Let's begin with the surface our binder covers. The target is a DUF4440 domain-containing protein from Clostridium, and the site brings together helices, strands and loops, with leucines and aromatic rings lying beside polar side chains and exposed backbone.

Here is the target: MLEKTILNLEKQLLDPVVRKTPEKLREFLSEDFIEFCSSGTIYRYNPNDTFFEENVSFKIMNFTCAELTEGYALATYKVDKIYEKENTIKSSIRSSIWKLIDSKWKMIFHQGTLIK

And here is our starting binder, a nanobody: ELQLVESGGGLVQAGGSLTVSCAASGDLFNAEWVGWSRQAPGKERELVAEIKSSGTTNYADTVKGRFTISRDNAKNTLYLQMNSLKPEDTAMYYCAALITFLGISSIHWGQGTQVTVSG

Predicted structure:
Amino acid sequence: MLEKTILNLEKQLLDPVVRKTPEKLREFLSEDFIEFCSSGTIYRYNPNDTFFEENVSFKIMNFTCAELTEGYALATYKVDKIYEKENTIKSSIRSSIWKLIDSKWKMIFHQGTLIK
Amino acid sequence: ELQLVESGGGLVQAGGSLTVSCAASGDLFNAEWVGWSRQAPGKERELVAEIKSSGTTNYADTVKGRFTISRDNAKNTLYLQMNSLKPEDTAMYYCAALITFLGISSIHWGQGTQVTVSG
């Protein structure tokens, strides 16, 4: 089921082990991946980048996934980012576009919008 | 991984000037902010100056009017021009960049360059 498949990939991208490992990140992200960050910053993927942040966790909610055409999926969802030491939450709504490339789904676009 | 390498530190007389620079292996303009922090022996690291993605600059009160942060897009390099240096400015100076990916904010630090201001 596409929705379950894409949800599992989104969860894996938030796993600290995946985010610390450039080789693993490259399995999930297209070479031309781009993100419009909630801050208004544009991130253009560098394959040697890693991303880790201590003492945070994420909760994905309201996940939906639609196949736009064969091999392209749009995911939309809400994320709570939980700062474990401060016991505070920042929430956002997100969209991602996934493309089937060489029999693997890779994220090609992501955008986040902060919920105030 | 984004790597940041500082250079240009050294010994300078009080009242003198020094420029430190930070070369990046990745695109600094991916960053939510880039900046300089410093840590004197026995003290906590403190933010000295920053440039946000909007272009807005901010400075610590202790350096306002004396220090200028800038960046050169073509060289992918961040600078800190330090004028009217005081012995209290003696510290290890660190370049930093905050990069966000899927809501994950990672601070990337250089290894630092020593600035020593002699009275």

Every structure and outcome we discuss is inferred from a computational prediction, not measured. I'll give target residues a letter and number, such as Y43, and refer to binder residues by position, counting sequentially along the chain rather than by an antibody scheme. Each variant is made from the best design so far, which I'll call the parent sequence.

## Positions 100 and 101

We start in CDR3, with T to I at position 100 and F to Y at position 101. The threonine grazes C37 and Y43, while the phenylalanine nestles among L25, L29, F33, Y43 and F51. The predicted verdict: destabilizing for binding.

No reliable pose emerges. A hydroxyl may be unwelcome among those greasy side chains, but we can't separate the two swaps.

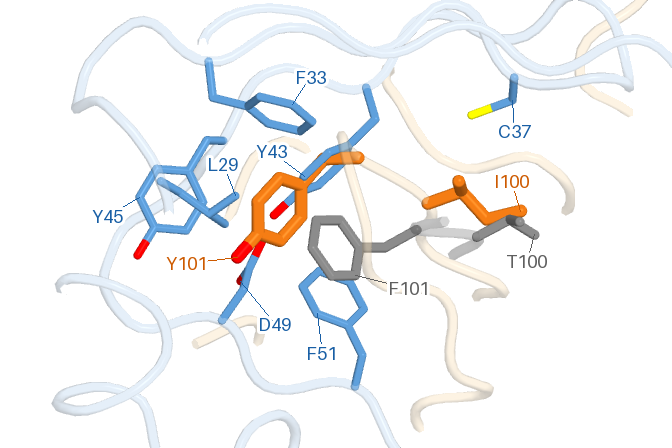
T to I at position 100 and F to Y at position 101, overlaid on the parent's pose near C37 and F33, with old side chains gray, new ones orange and target residues blue. In every panel, a dashed line is a polar contact in that particular model; the discussion ignores those that don't recur across predictions.

## Positions 103 and 105

Next come G to Q at position 103 and S to R at position 105, where the binder's backbone hydrogen-bonds to K81 and E53, respectively. Predicted binding remains comparable, and we keep the parent sequence.

Both bonds survive, and the glutamine reaches F58, V79 and R94, although position 102 loses touch with M107. Contacts made through backbone probably leave some freedom in the side chain.

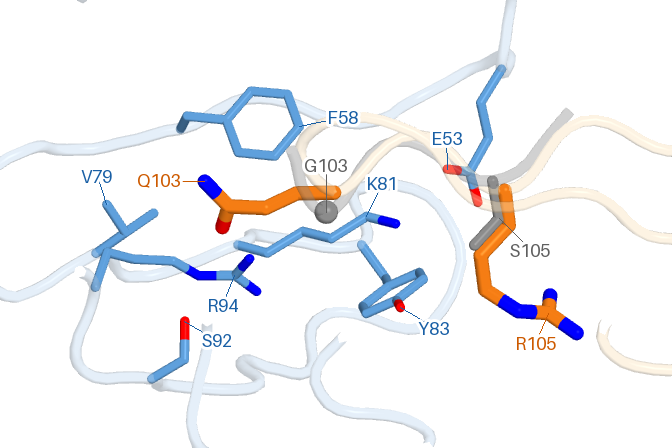
G to Q at position 103 and S to R at position 105, with E53, F58, K81 and R94.

## Positions 30 and 32

Over in CDR1, take N to Y at position 30 and E to S at position 32. The asparagine rests on Y43 and bonds to the backbone of R44; the glutamate bonds to S39. Our model suggests that the pair hinders recognition of the target.

Lost hydrogen bonds are a plausible cause, though we have no dependable pose to check.

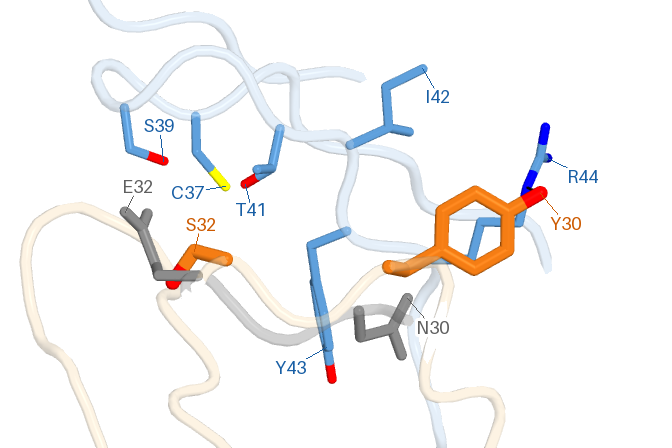
N to Y at position 30 and E to S at position 32, with S39, Y43 and R44.

## Positions 102 and 104

Now consider L to T at position 102 and I to Y at position 104. The leucine lies against L13, M107 and H110, the isoleucine against R19, F51, F52 and F58. Were the binder to take on both, we would expect weaker binding.

Its placement becomes uncertain. Threonine may offer too little nonpolar surface, or tyrosine too much bulk.

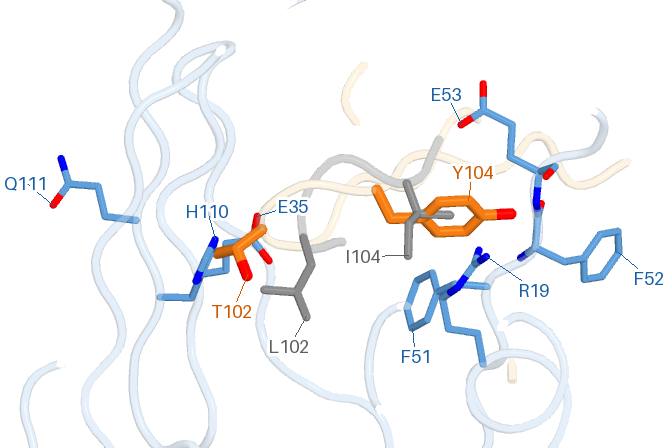
L to T at position 102 and I to Y at position 104, overlaid on the parent's pose near R19, F52 and H110.

## Positions 30 and 104

What about N to D at position 30, beside Y43 and R44, with I to L at position 104, among R19 and the target's phenylalanines? The computed verdict is that binding is destabilized.

Again there is no trustworthy pose. Aspartate lacks asparagine's hydrogen-bond donor, and leucine branches differently from isoleucine; either could matter.

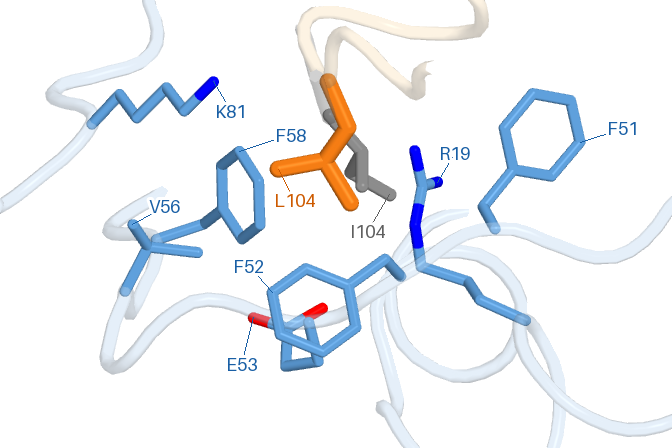
I to L at position 104, with R19, F51, F52 and F58.

## Position 101

Here is a single swap, F to H at position 101, whose ring sits among L25, L29, F33, Y43 and F51. Modelled binding deteriorates.

The binder can't be placed with confidence, but I would infer that a smaller, more polar ring suits this oily pocket poorly.

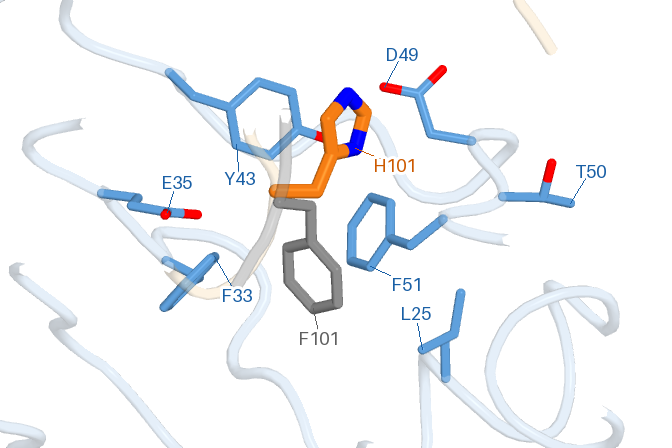
F to H at position 101, with L25, F33, Y43 and F51.

## Positions 53 and 100

This variant pairs S to N at position 53, in CDR2, with T to I at position 100. The serine hydrogen-bonds to T41, and the threonine only brushes C37 and Y43. Our model suggests that recognition is greatly enhanced, so both swaps enter the parent sequence.

The asparagine now leans on T41, the isoleucine settles against C37, and the glutamate at position 32 gains a bond to T41. Better nonpolar contact with the cysteine may help, though neither swap is tested alone.

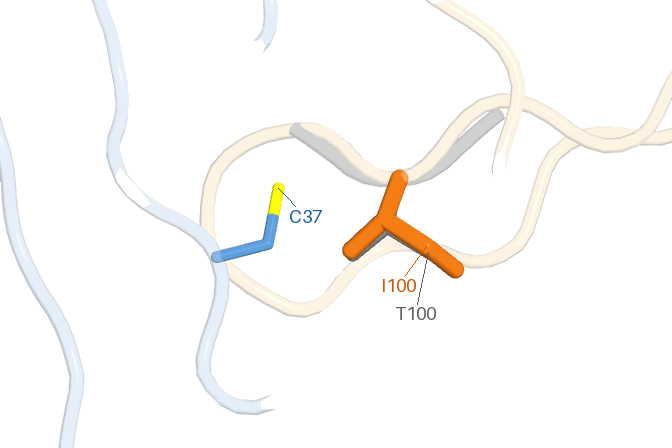
T to I at position 100, beside C37.

## Positions 53 and 102

Suppose we go back, N to S at position 53, beside T41, and add L to M at position 102, which currently touches L13 and H110. We would expect essentially no change in binding, and the parent sequence stands.

Serine recovers its bond to T41 and methionine adds L14 and M107, while position 101 loses L25. This hints that the previous gain doesn't depend on asparagine.

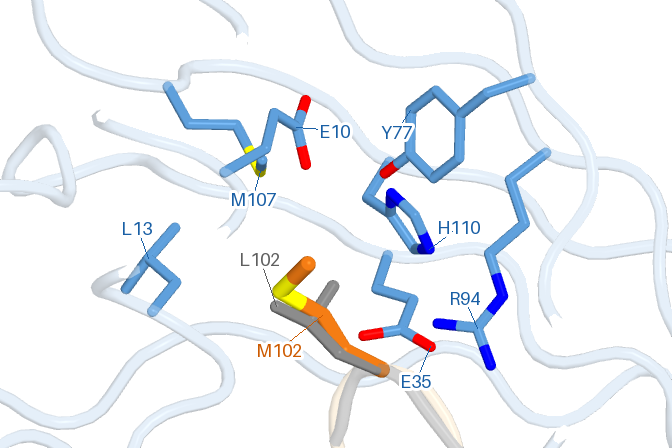
L to M at position 102, with L13, M107 and H110.

## Position 29

Now take F to S at position 29, a CDR1 residue that scarcely reaches I42. The predicted verdict: strongly stabilizing for binding. We carry the serine forward.

It only skims T41 and I42, so contacts don't explain the gain. Perhaps shedding a bulky hydrophobic group lets the loop sit more comfortably.

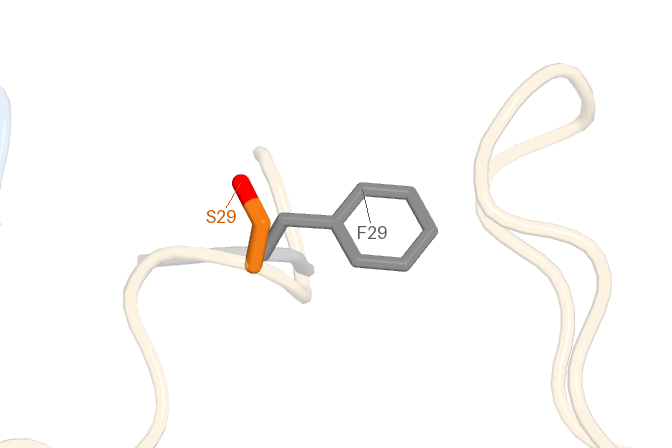
F to S at position 29, with no target residue near enough to draw.

## Positions 34 and 99

Next are V to A at position 34, which has no persistent target contact, and I to L at position 99, which lies on Y43 and F51. Predicted binding improves, and both swaps join the parent sequence.

The alanine also makes no lasting contact, and the leucine keeps only F51. Hydrogen bonds from position 1 to T50 and position 53 to T41 disappear, so the contacts leave this result unexplained.

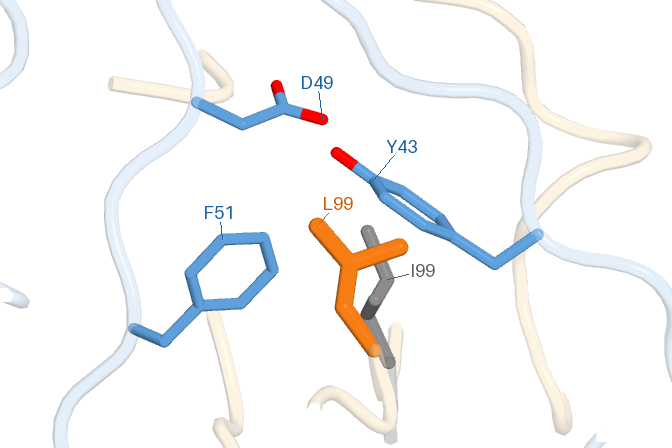
I to L at position 99, with Y43, D49 and F51.

## Back to positions 102 and 104

Try L to R at position 102, against L13, L14, M107 and H110, together with I to Y at position 104, against R19, F51, F52 and F58. Our model suggests that this hinders recognition.

Yet the arginine forms a salt bridge with E10 and a hydrogen bond to Y77, and the tyrosine bonds to R19 and the backbone of L14. These polar gains apparently fail to repay what goes: position 104's contact with F51 and F52, and position 102's backbone bond to R94.

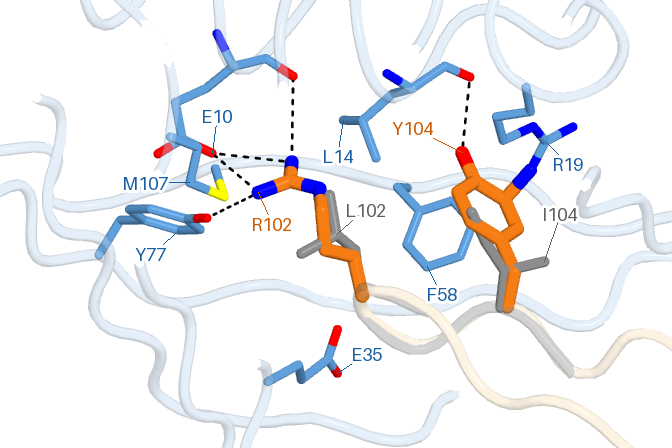
L to R at position 102 and I to Y at position 104, with E10, L14, R19 and Y77.

## Position 102

What happens with L to M at position 102 alone, amid L13, L14, M107 and H110? Were the binder to adopt it, predicted binding would be about the same, so leucine stays.

Methionine touches the same residues and keeps the backbone bond to E35, though not to R94. A flexible, nonpolar chain of similar size seems a fair substitute.

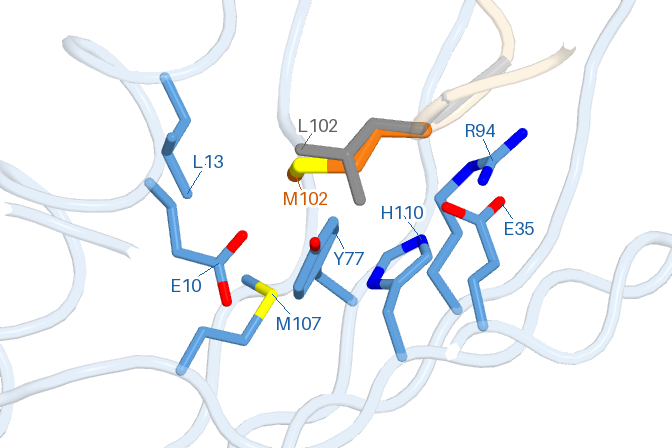
L to M at position 102, with L13, E35, R94 and M107.

## Position 32

Now for E to L at position 32, where the glutamate hydrogen-bonds to S39 and T41. The computed verdict: severely destabilizing for binding.

Leucine touches S39 but makes neither bond, and position 53 loses contact with T41. Those target residues, both bearing hydroxyls, appear to need a polar partner.

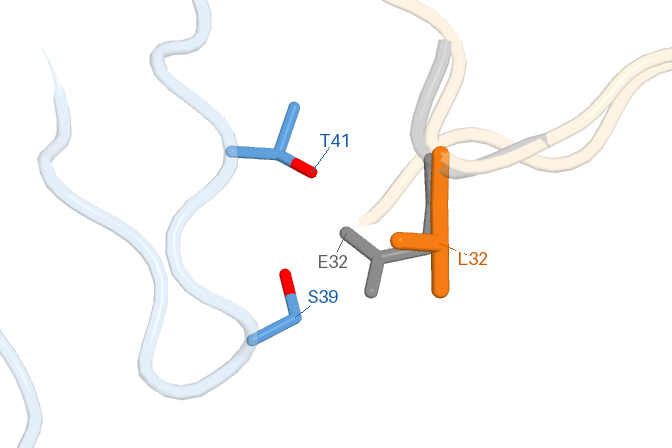
E to L at position 32, with S39 and T41.

## Positions 30 and 100

Here we have N to Y at position 30 and I to Y at position 100. The asparagine lies against Y43 and R44, bonding to the latter's backbone, and the isoleucine covers C37. Modelled binding deteriorates sharply.

The tyrosines keep those neighbours, but the bond to R44 goes, as does position 102's backbone bond to R94. Large rings may preserve contact while spoiling hydrogen-bond geometry.

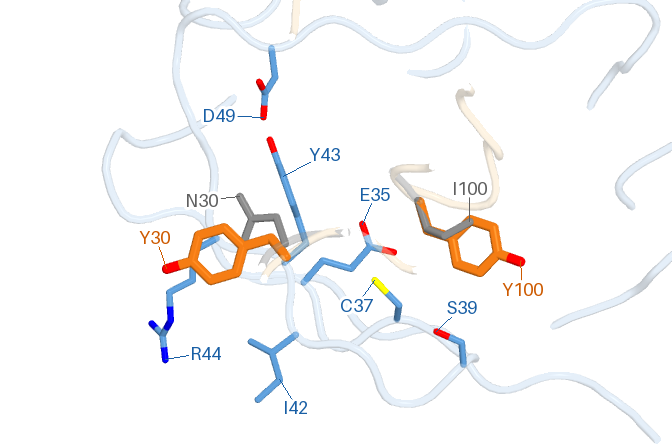
N to Y at position 30 and I to Y at position 100, with C37, Y43 and R44.

## Positions 26 and 101

Consider G to F at position 26, just within reach of N46, and F to L at position 101, among L25, L29, F33 and F51. Our model suggests that recognition suffers greatly.

The leucine retains those partners and adds Y43, while the new phenylalanine only grazes D49. Backbone bonds from position 1 to N48 and position 102 to R94 are lost. Leucine may underfill the pocket, or losing glycine may strain CDR1.

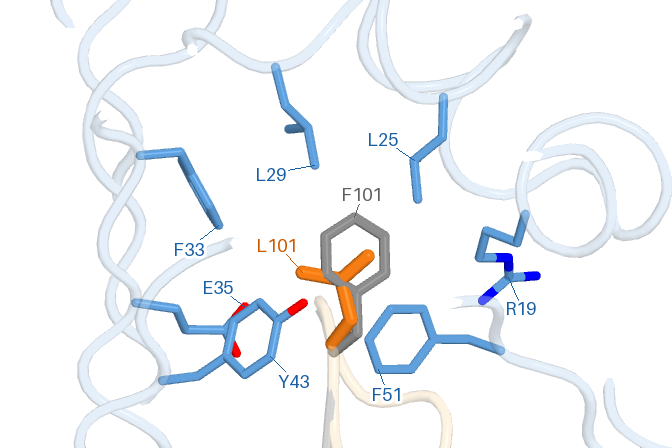
F to L at position 101, with L25, L29, F33 and F51.

## Positions 29 and 30

This variant combines S to I at position 29, lightly touching I42, with N to H at position 30, on Y43 and R44. Were the binder to accept both, the expected result would be weaker binding.

The isoleucine finds no steady partner. Histidine stays against Y43 and R44 but bonds to the backbone of I42 instead of R44. That shift, or renewed hydrophobic bulk at position 29, could be responsible.

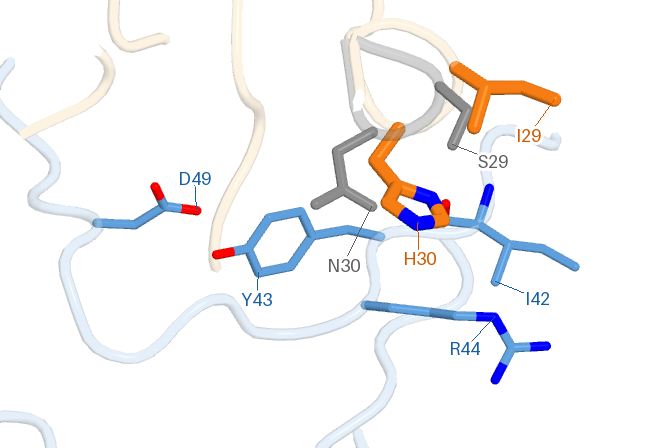
S to I at position 29 and N to H at position 30, with I42, Y43 and R44.

## Positions 32 and 102

Next, E to D at position 32, the partner of S39 and T41, comes with L to M at position 102, among L13, L14, M107 and H110. The predicted verdict: neutral for binding, leaving the parent sequence unchanged.

Aspartate keeps both hydrogen bonds, and methionine keeps leucine's side-chain contacts. The carboxylate seems to matter more than the length of its stalk.

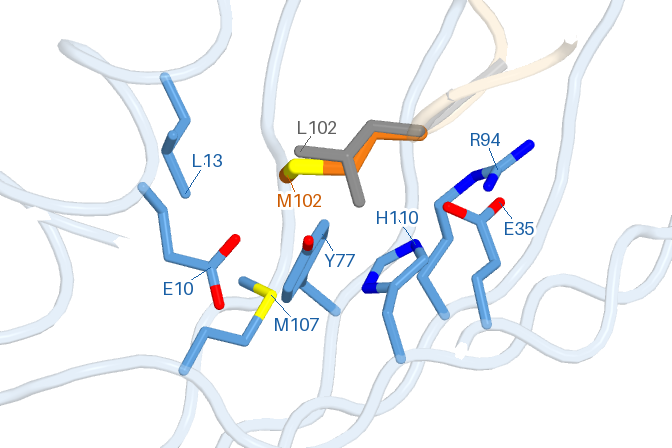
L to M at position 102, with L13, M107 and H110.

## Positions 32 and 102 again

At the same sites, with the same starting contacts, take E to T at position 32 and L to A at position 102. Predicted binding deteriorates greatly.

No convincing pose is found. Threonine may be too short to bridge S39 and T41, and alanine probably leaves the patch around L13 and M107 uncovered.

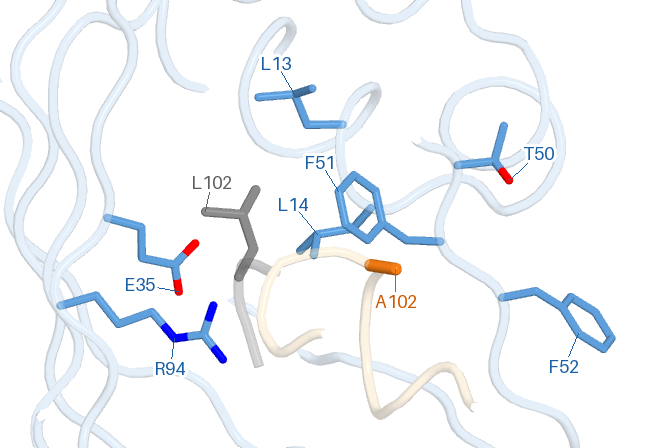
L to A at position 102, overlaid on the parent's pose near L13, L14 and E35.

## Positions 26 and 102

Now take G to Y at position 26, which brushes N46, and L to Y at position 102, against L13, L14, M107 and H110. Our model suggests that these swaps hinder recognition.

The first tyrosine meets N46 and bonds to D49; the second bonds to E10 and Y77 but gives up L13. The added bonds don't account for the decline, which may reflect the cost of fitting larger side chains.

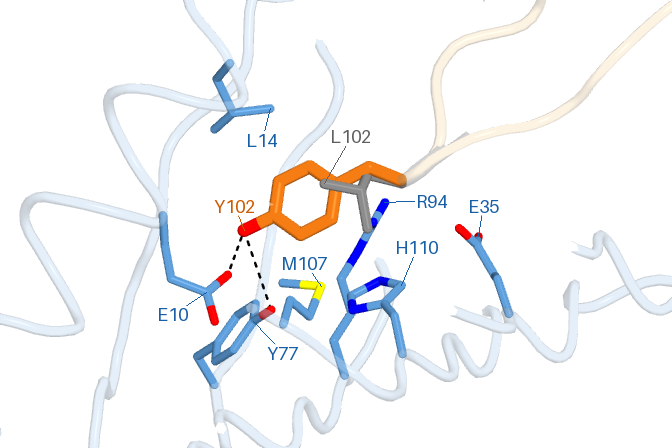
L to Y at position 102, with E10, L14, Y77 and M107.

## What this target asks of a binder

Our best design, predicted to bind far better than the start, carries F to S at position 29, V to A at position 34, S to N at position 53, I to L at position 99 and T to I at position 100.

Here is its sequence: ELQLVESGGGLVQAGGSLTVSCAASGDLSNAEWAGWSRQAPGKERELVAEIKNSGTTNYADTVKGRFTISRDNAKNTLYLQMNSLKPEDTAMYYCAALLIFLGISSIHWGQGTQVTVSG

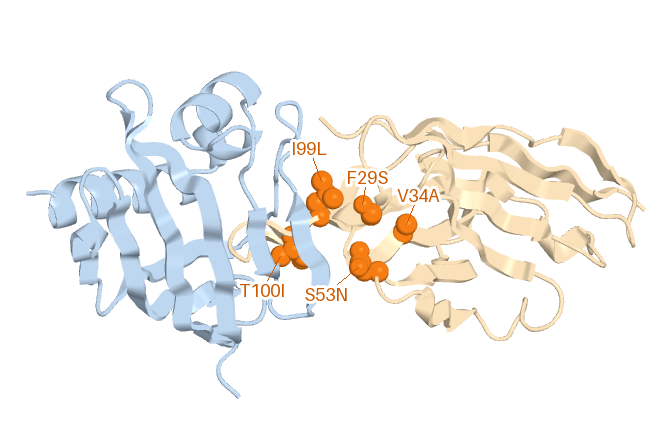
The whole final complex, with the target pale blue, the binder pale orange and side chains that differ from the start as orange spheres.

So what should you take away? The predictions favor a hydrophobic CDR3: phenylalanine at position 101 for the pocket around L25 and F33, leucine or methionine at position 102 against L13 and M107, and isoleucine at position 104 against F51 and F52. Leucine at position 99 and isoleucine at position 100 extend that surface, though each arrives with another swap. Positions 103 and 105 bond through their backbone and appear more forgiving.

In CDR1, the predictions favor polar residues: a carboxylate at position 32 for S39 and T41, asparagine at position 30 for the backbone of R44, and a small serine at position 29, even though it hardly meets the target.

They argue against histidine at position 101 and leucine at position 32. Less directly, paired swaps warn against aromatic rings at position 26, leucine at position 101, and small, charged or aromatic residues at position 102. And be wary of trading a good nonpolar fit for extra hydrogen bonds, because here those additions can come with weaker predicted binding.